# Mutating a minibinder against contactin-associated protein like 5-1-like

The target is contactin-associated protein like 5-1-like from Asterias, possibly a single domain of it.

Target sequence: MTNIPPTISGQVIAVDSDPYDVNINYSIPMEQITSLIDQSTKCYQILTAECKNAKIYDGENQLAWWVSRDGARMPNWGGATTIKGCFCYATDNCVSGNRCNCGANVRASDGGRMDDRTKLPVSALHFGSAAPPKEMSYRIENLMCYTQVP

Starting minibinder: MSAFELYVELKARAAIEKLESGGDISASEFFFIFDYLLDTDQFDLALELAEAFERAARKKYGGGVYADMFEMAKIQIAEAMREHRRRRRRRRQ

A model of the two together, with the target as the first chain:
């Protein structure tokens, strides 16, 4: 078991500007992280957002996203990279009509684990329409990798 | 039961006890134990851990994403059970 914490690991951070962009920094170079992932059988990282009136998706329009290690804007917020939406969308359980729980006029949350080793770790986050008086905060956890179960 | 299977069981039961006594584990720690339980075909214990985690997380953070994580855990258990059955059928052929 290996974990690689981002410098803000576990912190709840409020989105306070529109747009909001942040690089996710790690304590070791990306080349070393890539090597770890390549040697691992599984890797995942958990990203969550908590919101009121702030959207991740507005219909099909993506307003917030994470950025892959290679700089790609990713369509999913939690779950498989094939999801064009938040994790709740894959299970048809979203509380809003916006491919996500976020965007309703109630406190909601979106996210979960992402486990595509070819896209991890999260290198950056973007929020396009989440600043006050809307409410949005996020929490990113460690990259978790393991090689072989003995 | 192998030594590794026992290790994973003990780790899961310790995590459940911690959660039921008001303690906390991170979502990352939950999924790490959960994945080992699935890899060792311990599906009932995986469900028990997921239920304990969801209850504890709901109490601390509210619903939403943690309910979604629990729903995915159930789906992943079902998928792992189907894969387990397929492995057994292939061995019989």
């Amino acid at each position: 078991m290996t974990n690689i914490p981002p410098t803000i690991s576990g912190q709840v951070i409020a989105v306070d500007s529109d747009p909001y962009d942040v690089n996710i920094n790690y304590s070791i170079p990306m080349e070393q992280i890539t090597s770890l992932i390549d040697q691992s059988t599984k890797c995942y990282q958990i990203l969550t957002a908590e919101c009121k009136n702030a959207k991740i998706y507005d219909g099909e329009n993506q307003l917030a996203w994470w950025v892959s290690r290679d700089g790609a804007r990713m369509p999913n917020w939690g779950g498989a990279t094939t999801i064009k939406g938040c994790f709740c969308y894959a299970t048809d359980n979203c509380v809003s009509g916006n491919r996500c729980n976020c965007g309703a006029n109630v406190r909601a949350s979106d996210g979960g684990r992402m486990d595509d080793r070819t896209k991890l770790p999260v290198s950056a986050l973007h929020f396009g329409s989440a600043a006050p008086p809307k409410e949005m905060s996020y929490r990113i956890e460690n990259l978790m990798c393991y090689t072989q179960v003995p | 039961m192998s030594a590794f299977e026992l290790y994973v069981e003990l780790k899961a039961r310790a995590a459940i006890e911690k959660l039921e006594s008001g303690g906390d584990i991170s979502a990352s720690e939950f999924f790490f134990i959960f994945d080992y339980l699935l890899d060792t075909d311990q599906f009932d214990l995986a469900l028990e851990l997921a239920e304990a985690f969801e209850r504890a997380a709901r109490k601390k953070y509210g619903g939403g994403v943690y309910a979604d994580m629990f729903e995915m855990a159930k789906i992943q258990i079902a998928e792992a059970m189907r894969e387990h059955r397929r492995r057994r059928r292939r061995r019989r052929q």

All structures and binding effects here come from computational predictions of the complex, not from measurements.

## p.Met72Arg

Met72, in the binder's helix 4, rests against target Phe87. Replacing it with arginine is predicted to diminish binding. Arg72 still meets Phe87, but binder Val65 loses its packing on target Ser109 and Asp110, and binder Asp68 its hydrogen bond to target Asn101. A charged group here may unsettle the helix.

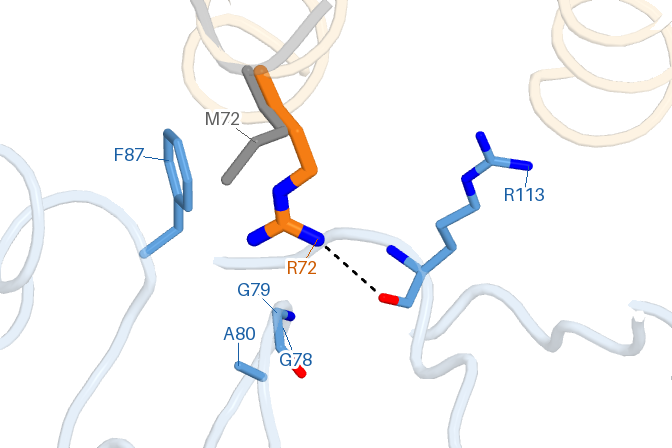
p.Met72Arg near target Phe87 and Arg113, with the old side chain gray, the new one orange and target residues blue. These views use one predicted model apiece and draw its polar contacts as dashes; the text follows the consensus of the predictions, so the two can differ.

## p.Phe4Met

In helix 1, binder Phe4 leans on target Val149. With methionine, expected affinity is about the same. Met4 only grazes Val149, suggesting that this contact contributes little.

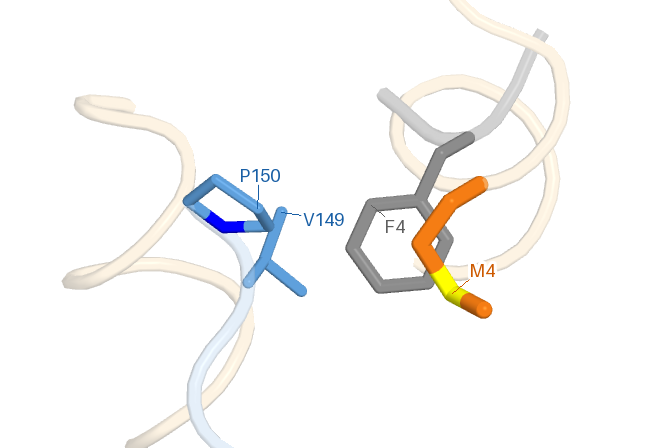
p.Phe4Met with target Val149 and Pro150.

## p.Phe32Asp

Binder Phe32, in helix 2, packs against target Met1, while its backbone hydrogen-bonds to target Tyr44. Aspartate is expected to reduce affinity sharply. Asp32 keeps the Met1 contact and hydrogen-bonds to target Tyr146, but the Tyr44 bond disappears, as does some packing elsewhere. Stripping water from a carboxylate in these largely nonpolar surroundings probably costs more than the new bond repays.

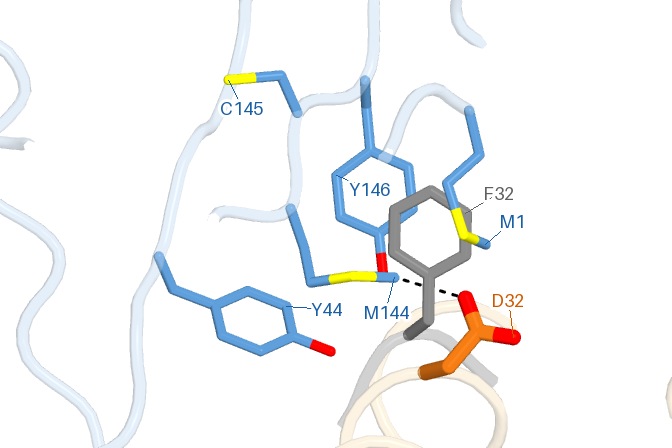
p.Phe32Asp among target Met1, Tyr44 and Tyr146.

## p.Val65Gln

Binder Val65, in helix 4, nestles against target Thr48, Ser109, Asp110 and Gly111, with a backbone hydrogen bond to Ser109. This mutation is predicted to diminish binding. Gln65 retains only the backbone bond, so a long polar side chain seems a poor substitute for compact valine.

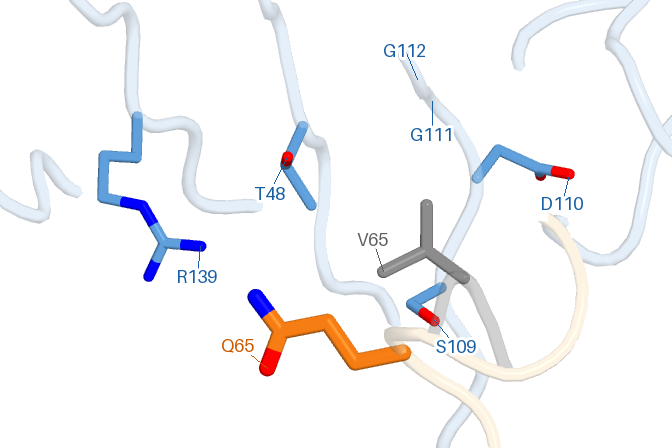
p.Val65Gln with target Thr48, Ser109, Asp110 and Gly111.

## p.Ser26Thr

Ser26 lies in a binder loop and just brushes target Glu141. Threonine leaves predicted binding essentially unchanged. It makes only glancing contact with target Arg139 and Glu141, so the added methyl group apparently has little to grip.

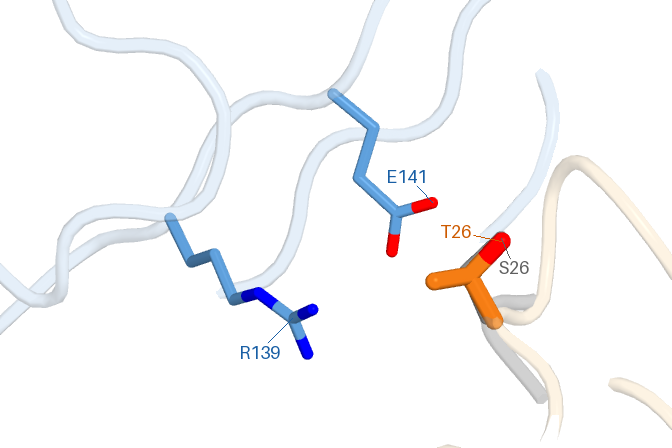
p.Ser26Thr near target Arg139 and Glu141.

## p.Ser28Arg

In helix 2, binder Ser28 hydrogen-bonds through its backbone to target Tyr44 and Glu141. Its hydroxyl also bonds to Glu141, and it packs against target Met144. A large loss of affinity is expected with arginine. The variant cannot be placed confidently on the target, so its contacts are unknown. Arginine may simply be too big for the space.

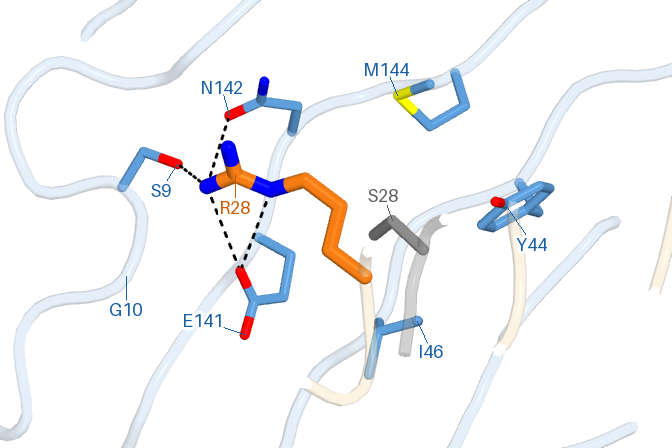
p.Ser28Arg with target Tyr44, Glu141 and Met144.

## p.Val65Asn

Asparagine now replaces binder Val65, which packs on target Thr48 and the Ser109 to Gly111 stretch. The variant is predicted to diminish binding severely. Asn65 keeps its contacts along that stretch and even hydrogen-bonds to the Gly111 backbone, but it loses Thr48. Taken with glutamine, this suggests that the site prefers nonpolar packing, though the contacts do not explain why asparagine fares so much worse.

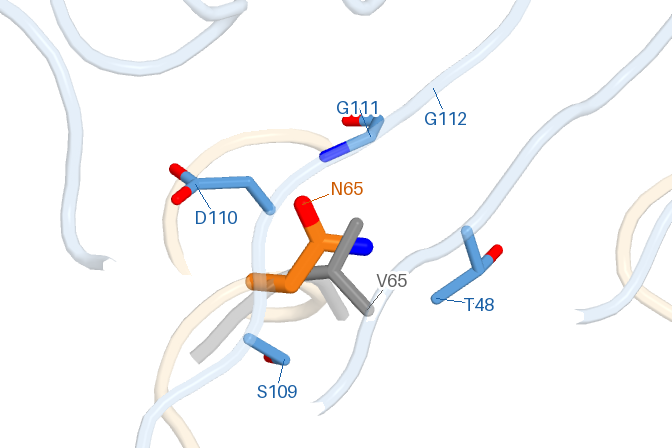
p.Val65Asn beside target Thr48, Ser109, Asp110 and Gly111.

## p.Glu71Gln

Binder Glu71, in helix 4, has only a faint contact with target Asn93. Removing its charge makes no appreciable difference to expected affinity. Gln71 has no persistent partner on the target, consistent with a peripheral position.

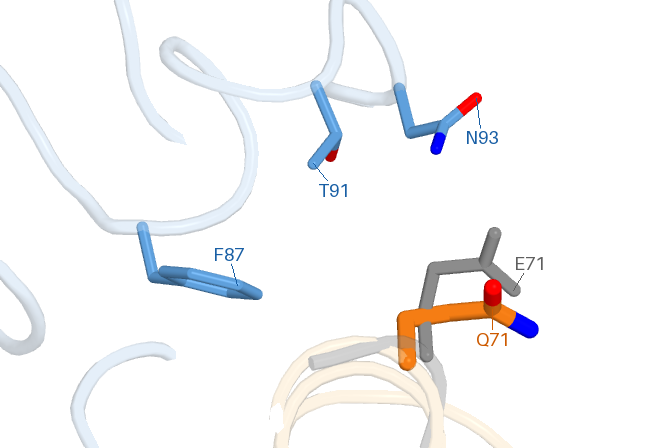
p.Glu71Gln near target Phe87, Thr91 and Asn93.

## p.Ser28Asn

This variant puts asparagine in place of binder Ser28, the partner of target Tyr44, Glu141 and Met144. It is expected to reduce affinity. Asn28 preserves the Tyr44 bond and Met144 packing but no longer hydrogen-bonds to Glu141. The larger amide probably cannot reproduce serine's geometry.

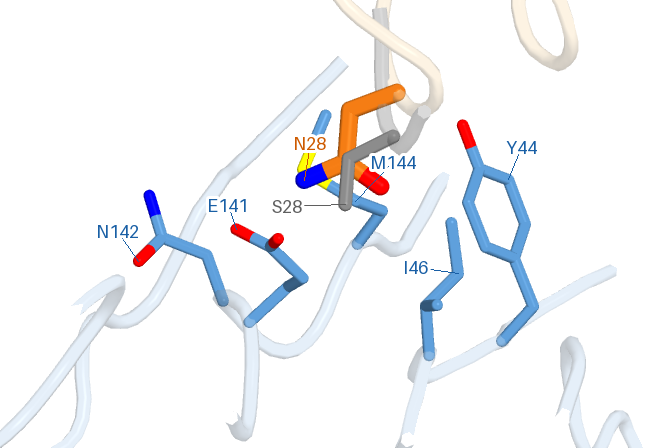
p.Ser28Asn with target Tyr44, Glu141 and Met144.

## p.Phe32Leu

Leucine replaces binder Phe32, which touches target Met1 and bonds through its backbone to target Tyr44. The mutation is predicted to boost binding. Leu32 keeps these interactions and adds packing on target Tyr146. Unlike aspartate, it remains hydrophobic, and it may fit more snugly than a flat ring. This variant replaces the starting design as the current lead.

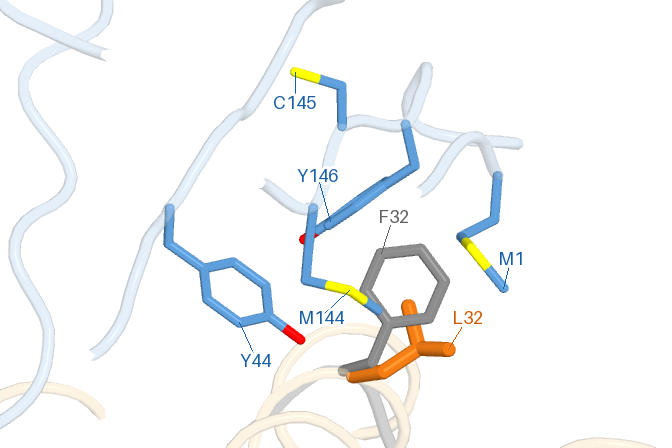
p.Phe32Leu among target Met1, Tyr44 and Tyr146.

## p.Ser26Leu

Binder Ser26, at the fringe of target Glu141, becomes leucine. Predicted binding stays level with the current lead. Leu26 also barely reaches Glu141, although binder Ser28 now packs against that residue. As with threonine, the side chain seems too peripheral to matter, and serine stays.

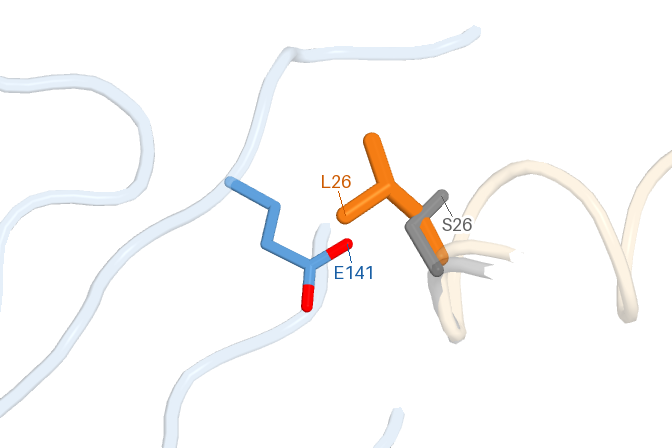
p.Ser26Leu beside target Glu141.

## p.Gln76Leu

Binder Gln76, in helix 4, hydrogen-bonds to target Arg113. Leucine here is expected to enhance affinity. Leu76 trades the hydrogen bond for packing on the same arginine. Arginine has a hydrocarbon stem and a flat face, and covering these may be worth more than a polar bond that competes with water. The current lead now carries both p.Phe32Leu and p.Gln76Leu.

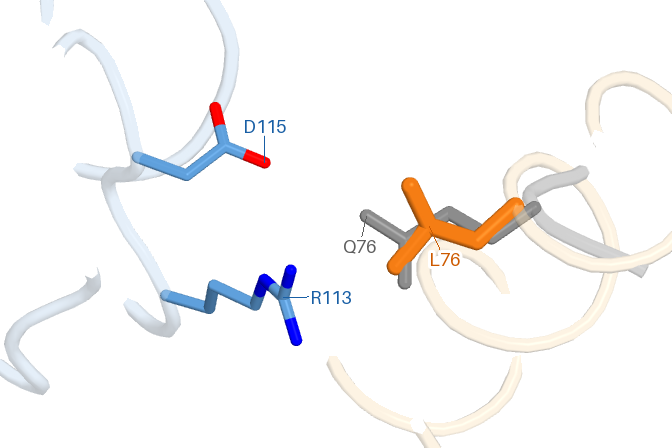
p.Gln76Leu with target Arg113 and Asp115.

## p.Ser28Thr

Threonine adds a methyl group to binder Ser28, whose backbone and hydroxyl engage target Glu141 beside Tyr44 and Met144. Relative to the current lead, this is predicted to diminish binding. Thr28 keeps the side-chain bond to Glu141 and the other partners, but loses the backbone bond to Glu141. Even a small branch seems to disturb this close fit.

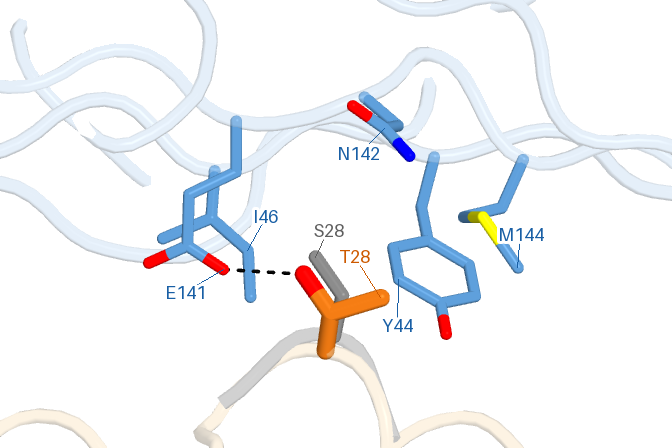
p.Ser28Thr with target Tyr44, Glu141 and Met144.

## p.Met69Leu

Binder Met69, in helix 4, lies against target Gly112. Swapping it for leucine is expected to reduce affinity greatly. Leu69 still touches Gly112, but binder Leu76 loses its packing on target Arg113. A branched side chain may hold the helix away where slender methionine lies flat, although the contacts hardly account for so large an effect.

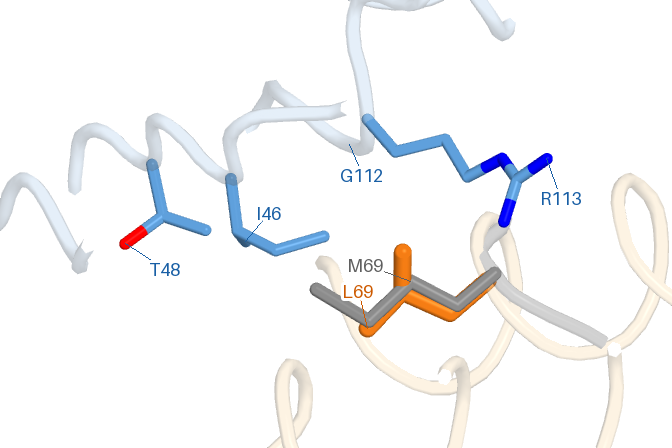
p.Met69Leu with target Ile46, Thr48, Gly112 and Arg113.

## p.Gly64Tyr

Gly64, in the binder loop before helix 4, skims target Ser109. With tyrosine, the prediction is a steep fall in binding. Tyr64 gains a backbone hydrogen bond to Ser109, but neighboring Val65 loses its packing on target Thr48, Ser109 and Asp110. The ring's bulk, or the loss of glycine's backbone freedom, probably displaces the valine.

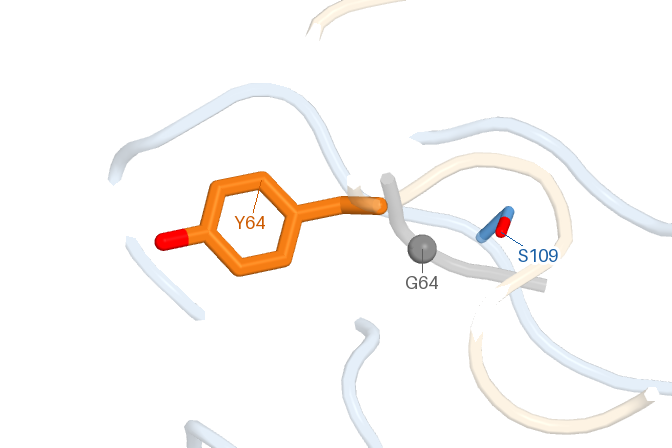
p.Gly64Tyr beside target Ser109.

## The final design and what the target wants

The best design combines p.Phe32Leu and p.Gln76Leu. It has a confidently modelled interface and is predicted to bind better than the starting design.

Final sequence: MSAFELYVELKARAAIEKLESGGDISASEFFLIFDYLLDTDQFDLALELAEAFERAARKKYGGGVYADMFEMAKILIAEAMREHRRRRRRRRQ

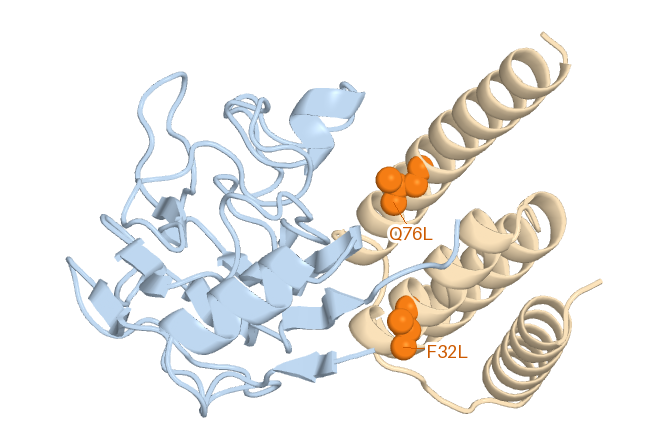
The final complex, with the target pale blue, the binder pale orange and the side chains that differ from the start as orange spheres.

Binder helices 2 and 4 carry the interface. On helix 2, the predictions favor a small serine at position 28 to hydrogen-bond with target Glu141, and hydrophobic leucine at 32 against target Met1 and Tyr146. Binder Phe31 packs on target Tyr44, Ile46 and Arg113, while binder Asp35 and Asp39 form salt bridges with target Arg113 and Lys42, respectively, although these positions remain untested.

In and just before helix 4, the predictions favor glycine at 64, compact nonpolar valine at 65, unbranched methionine at 69, methionine at 72 against target Phe87, and leucine at 76 against target Arg113. The substitutions tried at binder positions 4, 26 and 71 make little predicted difference.

The models argue against enlarging positions 28 or 64, putting a polar amide at 65, branching 69, and introducing aspartate at 32 or arginine at 72. Across these variants, they reward close nonpolar packing, and a new hydrogen bond does not make up for losing it.